# Substitutions in a nanobody against a DUF4907 domain protein

The starting design was a 113-residue nanobody set against the strands and a loop of a DUF4907 domain-containing protein from Allomuricauda eckloniae.

Target: MLLYLISERGTKEKKSEFKVQVVATESGFGYQILNGEKILIKQDFIPAVQGDKPFATAKDAQLIGNLVAQKLSNGESPVVHLKEIENLNITLPLN

Starting nanobody: QVQLQESGGGLVQAGGSLRLSCAASGNIFSLNTMGWYRQAPGKEREFVAAITPRGRTRYADSVKGRFTISRDNAKNTVYLQMNSLKPEDTAVYYCASTPPFYWGQGTQVTVSS

Here is the predicted structure of the unmutated complex.
């Protein structure tokens, strides 16, 4: 009984469920990754793309935020590569 | 530092309208981006709409043209006018203030077919 309560509490506190919050800004969208109440990542711009280009839509910010959260849950580096941006069909500004 | 209290939720038939209100306490309302998020059963909380301190509005594509966010700084209140409601709009709607994020308790919106 006591061991069960400790295991359940430990599981809840070690839960590696990272939350994604889409954030609207004056210029577009970004995301935050949280672990519990702590903000681990603030990303105001599309990663891996030249310049400071915010996400055009909340959906795109959510998609990349989810990718980063999944990487963190898997114990992987949260770095996003350009191929991943392209594979998710994120709206990119044309140069 | 900020307390948010939502109201205006309820049951409505598809095609109907509701207006949600969120009263904010605290001195930083006019400096913050105010927004609405929603969470349907079994789904992650998702962005719905936001209005920045300068009055720029932004919407999720799924609600664009149907929902309108506005703010009344004199009343420290943000509103979400929801028109042409669909069953897929059924969710708990949360008011939010950022930065930092503060959340209301949520108000249930149920859209029946």
């Amino acid at each position: 009984m006591l061991l069960y309560l400790i295991s359940e509490r430990g599981t809840k506190e070690k839960k590696s469920e990272f939350k994604v919050q889409v954030v609207a800004t004056e210029s577009g969208f970004g995301y935050q990754i949280l672990n519990g109440e702590k903000i681990l990542i603030k990303q105001d711009f599309i990663p891996a793309v030249q310049g400071d280009k915010p996400f055009a839509t909340a959906k795109d910010a959510q998609l990349i935020g989810n990718l980063v959260a999944q990487k963190l849950s898997n114990g992987e580096s949260p770095v996003v590569h350009l191929k991943e941006i392209e594979n998710l069909n994120i709206t990119l500004p044309l140069n | 530092q900020v307390q948010l209290q939502e109201s205006g939720g309820g049951l409505v038939q598809a095609g109907g309208s509701l207006r949600l209100s969120c009263a904010a306490s605290g001195n930083i309302f006019s400096l913050n981006t105010m927004g609405w998020y929603r969470q349907a059963p079994g789904k992650e909380r998702e962005f719905v709409a936001a209005i920045t301190p300068r009055g720029r509005t932004r919407y999720a594509d799924s609600v664009k043209g149907r929902f309108t966010i506005s703010r009344d700084n004199a009343k420290n209140t943000v509103y979400l006018q929801m028109n042409s409601l669909k069953p897929e709009d059924t969710a708990v709607y949360y008011c939010a203030s950022t930065p930092p994020f503060y959340w209301g308790q949520g108000t249930q919106v149920t859209v029946s077919s």

All structures and binding effects here were computed, not measured. Residues are numbered sequentially along each chain, without antibody numbering conventions.

The nanobody's framework lay along the target: Tyr37 hydrogen-bonded to the backbone of target Val22, Phe47 rested against Val22, Ala24, Phe29 and Ala58, and Trp103 met Gln21. CDR2 held the target's loop, with Thr52 and Arg54 at Glu26 and Arg58 bonded to the backbone from Thr25 to Ser27. In CDR3, Phe101 covered target Gln21, Val23 and Gln32. Each variant was compared with its parent sequence, the best design up to that point.

## A50G/F101P

The predicted verdict on A50G/F101P was an improved binder. In CDR3, Phe101 had lain against target Gln21, Val23 and Gln32, whereas Pro101 sat against Leu34, Glu37 and Ile39, a partly aliphatic patch suited to its compact ring. Gly50 in CDR2, like the alanine before it, only grazed target Ala24. The binder's Tyr37 gained packing and a hydrogen bond with Gln21, and its Phe47 exchanged Ala24 for Val23. Neither substitution could be credited alone, and both were carried forward.

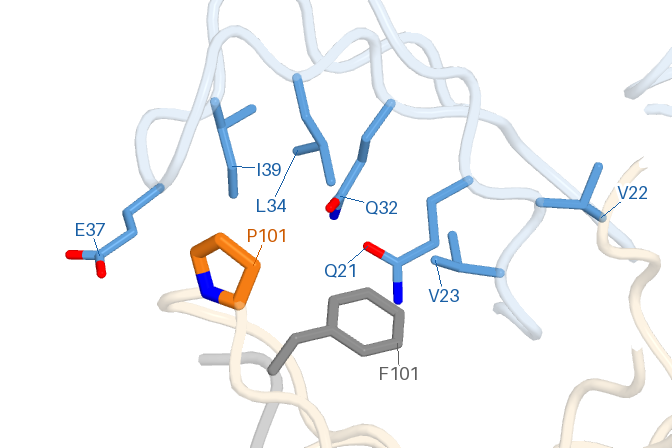
F101P near target Gln21, Val23, Gln32, Leu34, Glu37 and Ile39, with the old side chain gray, the new one orange and target residues blue. Each close-up shows one of several predicted models, with close polar atoms joined by dashes; the discussion ignores those that don't recur across predictions.

## T52V

Modelled with the target, T52V seemed a stronger binder. Valine kept threonine's contacts with target Ala24, Thr25 and Glu26 but gave up the hydrogen bond to Glu26, which also lost contact with binder Arg56. The two side chains are similarly shaped, so this CDR2 site may prefer a methyl to a hydroxyl that must shed water. Val52 joined the parent sequence.

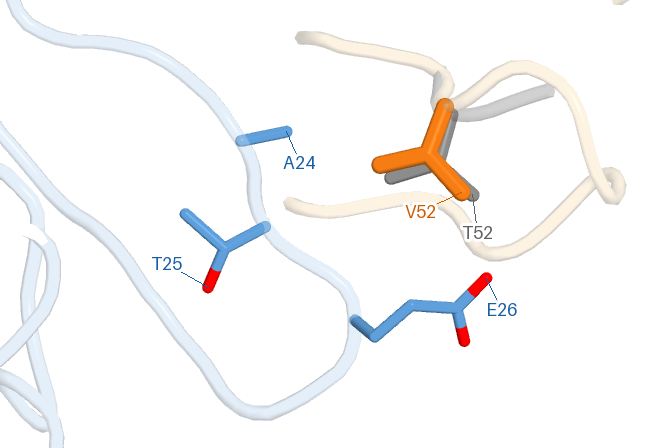
T52V beside target Ala24, Thr25 and Glu26.

## S97Q

S97Q appeared inconsequential for predicted binding. Serine at this CDR3 position only brushed target Gln21, and the longer glutamine found no further partner. Ser97 stayed.

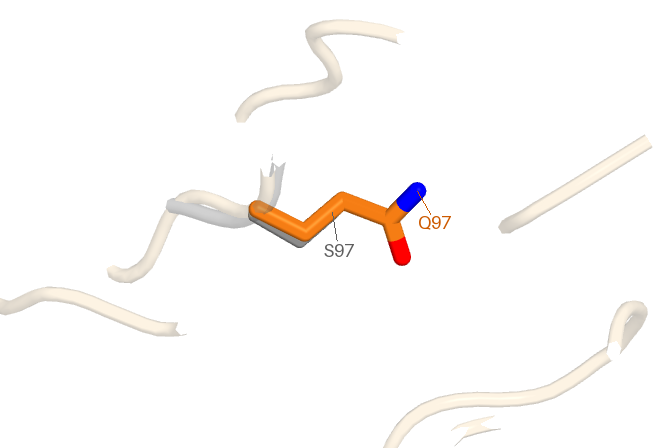
S97Q, with no target residue close enough to be drawn.

## R58H

In silico, the affinity of R58H declined relative to the parent sequence. Arg58 in CDR2 had stretched along target Ala24, Ser27, Gly28 and Phe29, bonding to the backbone of Thr25 and Glu26. Histidine lost the Ser27 contact and the Glu26 bond, perhaps because its ring fitted the loop less well. Binder Arg56 picked up packing and a backbone bond at Glu26, apparently without compensating. Arg58 was kept.

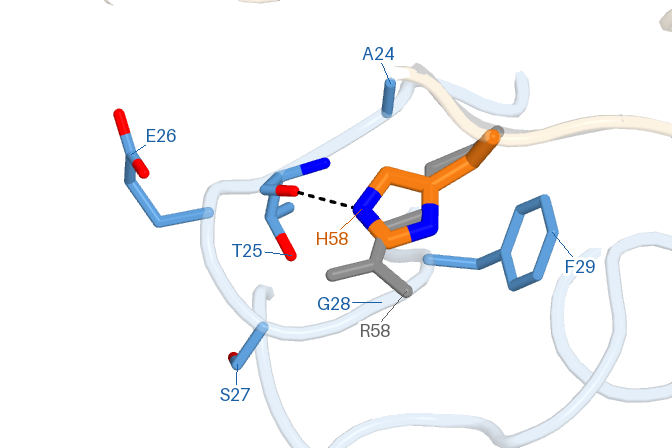
R58H along the target segment from Ala24 to Phe29.

## T33R

Once T33R was introduced, the predicted interaction weakened sharply. Thr33 in CDR1 had been just within reach of target Ala24, but with arginine the complex could not be placed reliably. A long, charged side chain may not fit so near the target strand, though this remained conjecture. The variant was dropped.

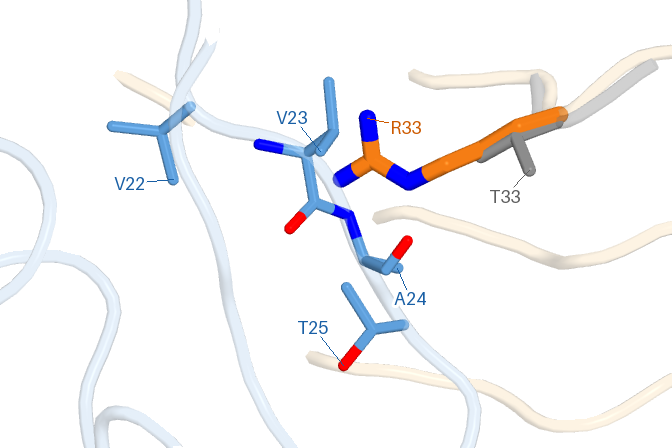
T33R overlaid on the parent's pose, near target Val22, Val23, Ala24 and Thr25.

## R58Y

With R58Y, predicted binding went down steeply. Tyrosine kept arginine's bonds to the backbone of target Thr25 and Glu26, added one to Gly28, and traded contact with Ser27 for Thr25. Farther off, binder Phe47 lost Val23 and Pro101 lost Glu37. The local contacts did not explain so large a fall, although a rigid ring may have shifted the nanobody's seating. Arg58 remained.

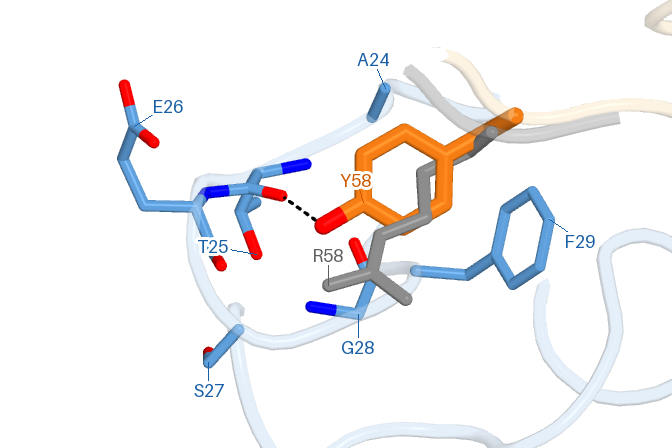
R58Y against target Ala24 through Phe29.

## R58N

The computed verdict on R58N was a severely impaired binder. No trustworthy pose emerged to compare with arginine's hold on the target loop. As histidine and tyrosine had also fared badly, the site seemed to need arginine's combination of reach, flexibility and hydrogen-bond donors. Asparagine was rejected.

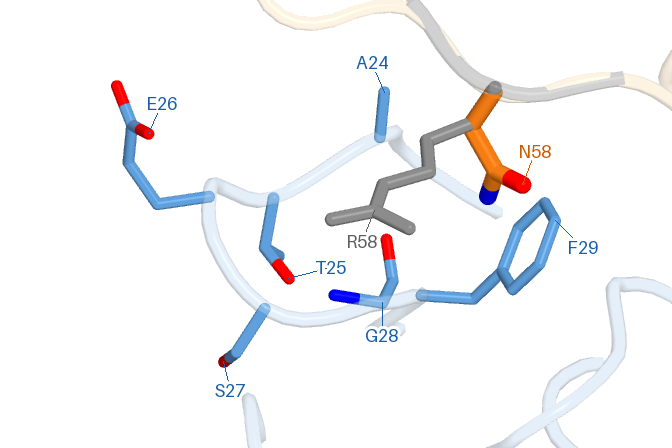
R58N superposed on the parent's pose, with target Ala24 through Phe29.

## T33R/A96G

In the modelled complex, T33R/A96G seemed a far weaker binder. Thr33 and the CDR3 residue Ala96 had only skimmed target Ala24 and Gln21, respectively, and the variant had no dependable pose. T33R alone had behaved likewise, so glycine offered no evident rescue, and its own effect remained unknown. Neither substitution was retained.

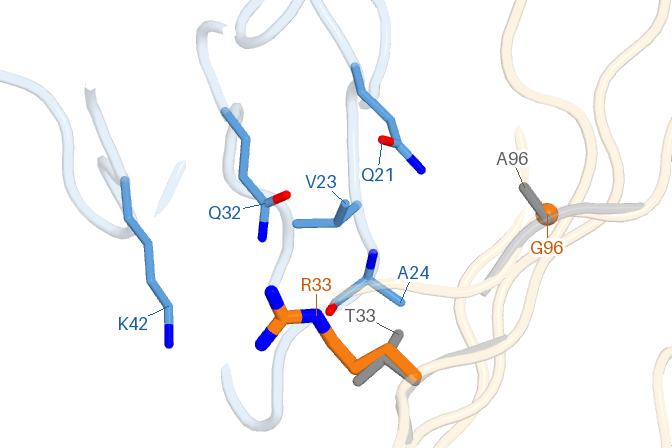
T33R/A96G laid onto the parent's pose, near target Gln21, Val23, Ala24, Gln32 and Lys42.

## P99N

P99N appeared beneficial to predicted binding. Pro99 in CDR3 had hardly reached target Ile39, whereas asparagine settled against it. The binder also gained contacts from Thr33 to Ala24 and from Arg56 to Glu26, plus a bond from the Ser97 backbone to Gln21. It lost Arg54's contact with Glu26 and a bond from Thr98 to Gln32. Removing proline's backbone constraint may have let CDR3 settle more favorably. Asn99 entered the parent sequence.

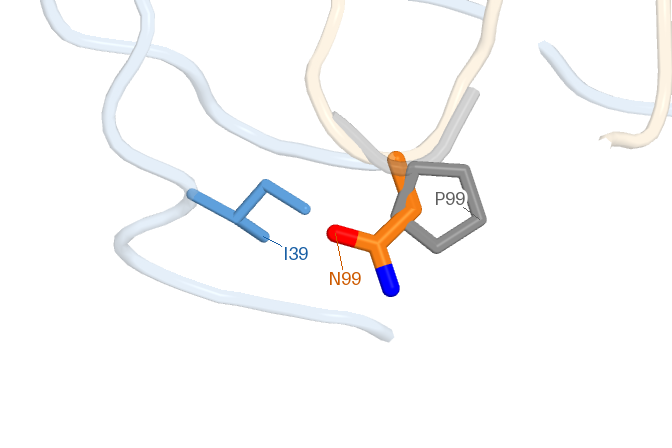
P99N next to target Ile39.

## Y102R

The computed affinity of Y102R was on par with the parent's. Tyr102 in CDR3 had leaned on target Glu37, and arginine formed a salt bridge there, while binder Asn99 lost Ile39. That loss, or the cost of desolvating the charges, may have offset the new pairing. Tyr102 was kept.

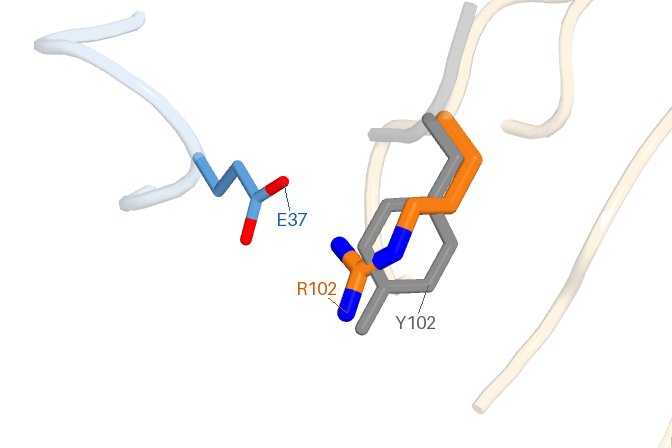
Y102R beside target Glu37.

## R56T

After R56T, the modelled interaction persisted essentially unaltered. Threonine preserved this CDR2 residue's contact with target Glu26 and added a hydrogen bond, so a positive charge here seemed dispensable despite the acidic neighbor. The parent was unchanged.

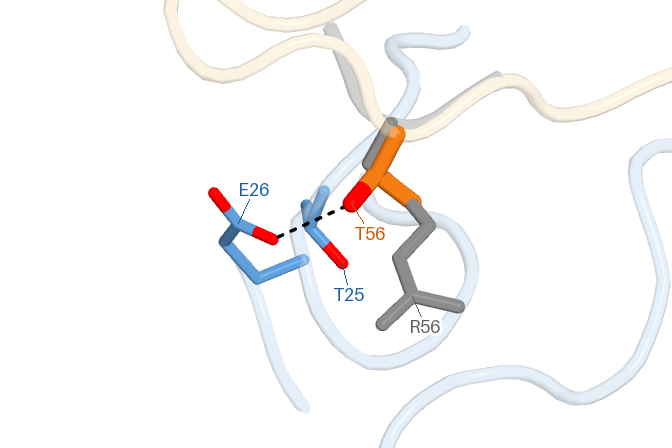
R56T near target Thr25 and Glu26.

## P101R

Predicted binding went down with P101R. Arginine kept proline's contact with target Leu34, reached Gln21 and bonded to Gln32, but left Glu37 and Ile39. Binder Tyr37 lost its packing against Gln21, Ser97 its bond to that residue, and Tyr102 its contact with Glu37. In CDR2, Val52 gained contact with Glu26 and Arg58 a bond to the Gly28 backbone. The long side chain probably disturbed a CDR3 arrangement that proline supported, and Pro101 stayed.

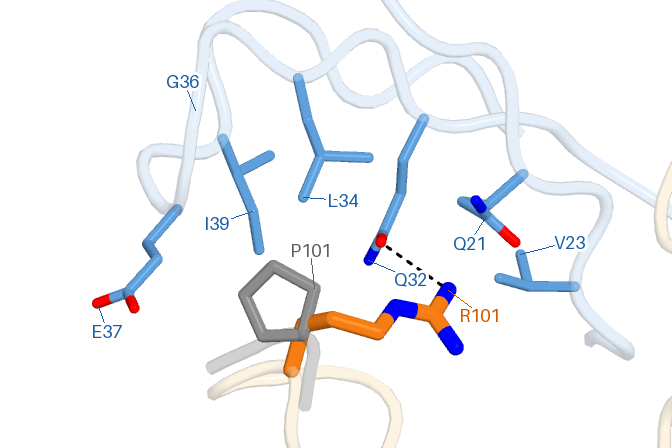
P101R among target Gln21, Val23, Gln32, Leu34, Glu37 and Ile39.

## Y102Q

Y102Q was judged an equivalent binder in the prediction. Glutamine made only glancing contact with target Glu37, where tyrosine had rested, and binder Asn99 again lost Ile39. With arginine also neutral, position 102 seemed to contribute little. The variant was not adopted.

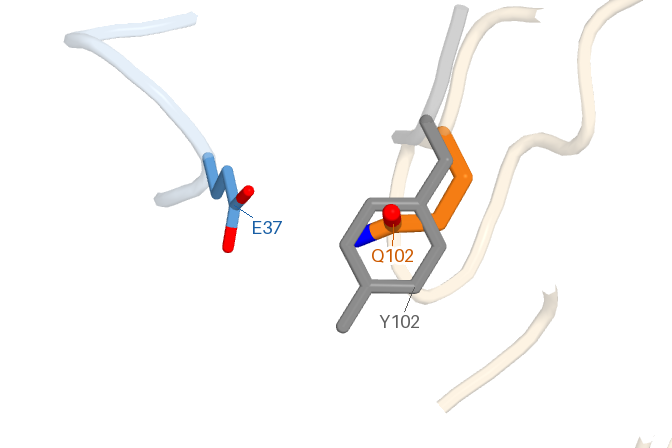
Y102Q with target Glu37.

## R54K

Modelled in the complex, R54K seemed no different as a binder. Lysine lay against target Glu26, which Arg54 now only grazed. The swap conserved the charge at this CDR2 position, and the closer approach brought no evident benefit. Arg54 remained.

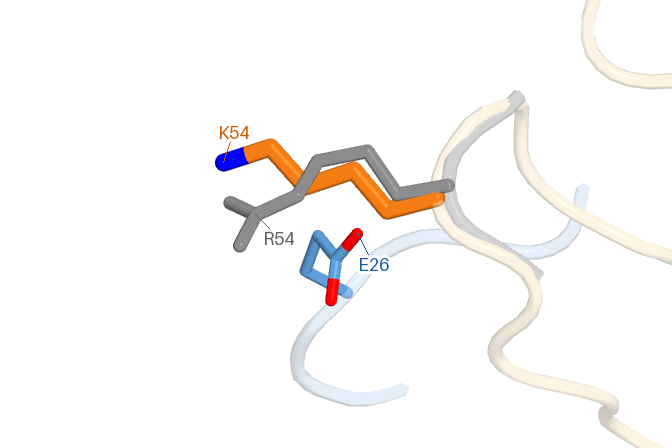
R54K near target Glu26.

## T98Q

T98Q appeared to matter little for computed binding. Both side chains touched target Val23, and the bond from this CDR3 residue to Gln32 survived, as was reasonable for one made by the binder's backbone. Binder Thr33 lost Ala24 at no apparent cost. Thr98 was retained.

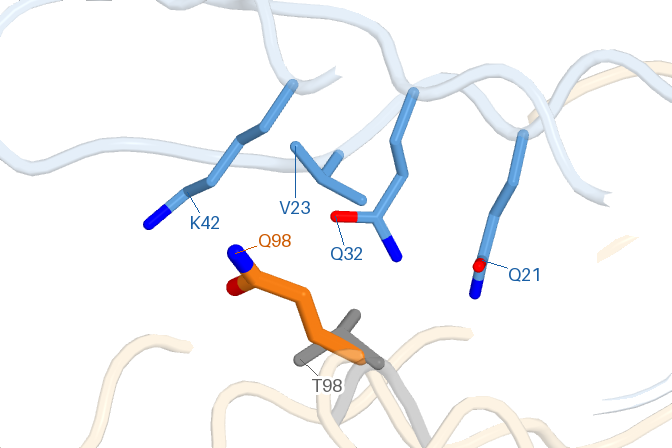
T98Q near target Gln21, Val23, Gln32 and Lys42.

## R56L

In silico, R56L matched the parent's affinity. Leucine gave up arginine's packing against target Glu26 and merely brushed it and Thr25, while binder Arg58 lost Ser27. Position 56 therefore seemed to need neither charge nor close contact. Arg56 stayed.

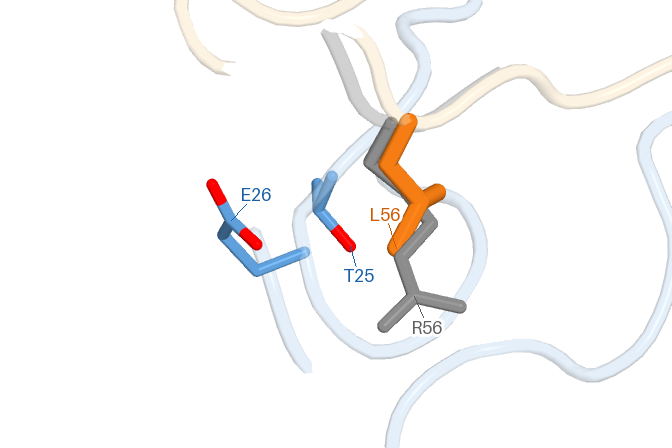
R56L beside target Thr25 and Glu26.

## Y59S

Once Y59S was introduced, the predicted interaction held steady. Tyrosine and serine alike were only marginally in contact with target Phe29, suggesting that this CDR2 ring did little at the interface. Tyr59 was kept.

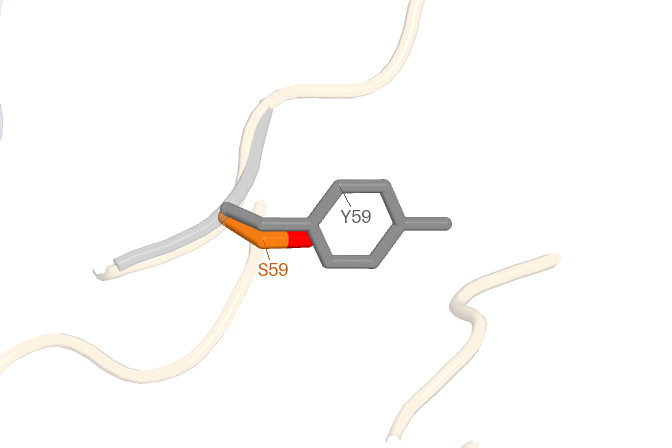
Y59S, with no target residue near enough to be shown.

## N99S

With N99S, predicted binding stayed put. Serine lost asparagine's contact with target Ile39 and only skimmed Gln32. This supported the idea that the earlier gain came from removing proline more than from touching Ile39. Asn99 remained.

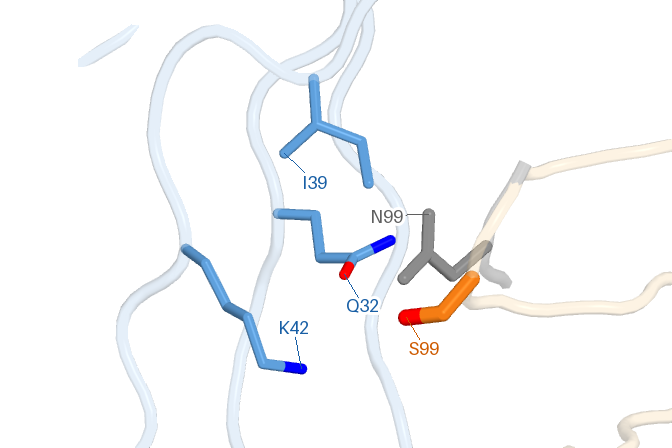
N99S near target Gln32, Ile39 and Lys42.

## R56N

The predicted verdict on R56N was a heavily impaired binder. Asparagine replaced arginine's packing against target Glu26 with hydrogen bonds to that residue, including its backbone. These contacts did not explain the drop, and lost charge was an unlikely cause, since threonine and leucine had been tolerated. The variant was discarded.

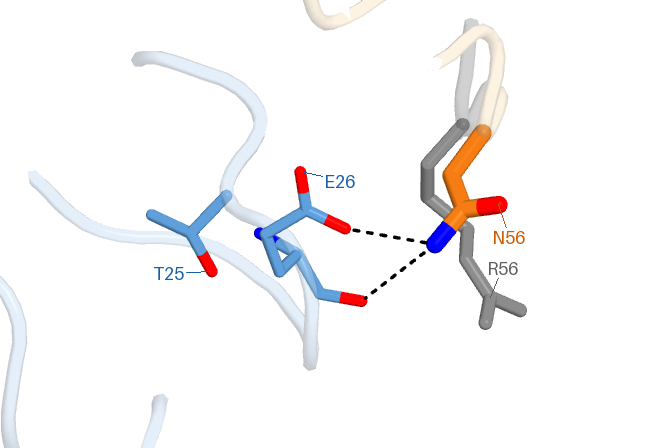
R56N with target Thr25 and Glu26.

## The resulting design

The best design carried A50G/T52V/P99N/F101P. It was predicted to bind far better than the start, with a confidently modelled interface.

Final nanobody: QVQLQESGGGLVQAGGSLRLSCAASGNIFSLNTMGWYRQAPGKEREFVAGIVPRGRTRYADSVKGRFTISRDNAKNTVYLQMNSLKPEDTAVYYCASTNPPYWGQGTQVTVSS

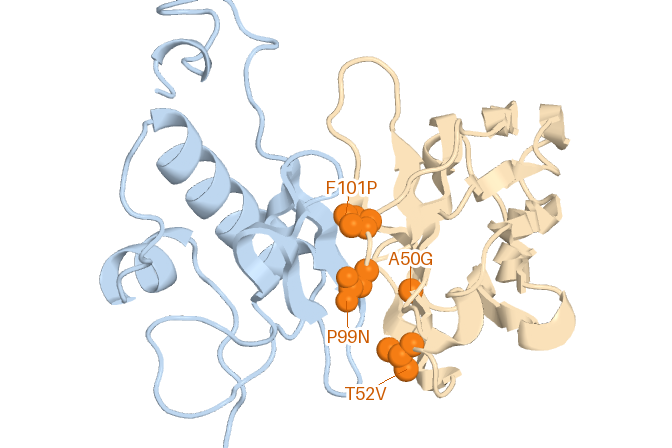
The whole final complex, with the target pale blue, the binder pale orange and side chains that differ from the start as orange spheres.

## What the target wants from a binder

The predictions favored arginine at binder position 58, lying along target Ala24 to Phe29 and bonding to the loop backbone, with the small nonpolar Val52 against Ala24 and Thr25. In CDR3 they favored the compact Pro101, introduced together with Gly50, against target Leu34, Glu37 and Ile39. They also preferred asparagine or serine to proline at 99.

The binder's framework aromatics Tyr37, Phe47 and Trp103 together covered target Gln21 to Val23, Phe29 and Ala58, and its Glu44 bonded to target Asn66, though none was tested by substitution. The backbones of binder Ser97 and Thr98 bonded to target Gln21 and Gln32. Positions 54, 59, 97, 98 and 102 tolerated the replacements tried, and 56 accepted threonine or leucine.

The models argued against arginine at 33 or 101, asparagine at 56, and histidine, tyrosine or asparagine at 58. Extra hydrogen bonds or a salt bridge to target Glu26 or Glu37 were not in themselves enough to improve predicted binding.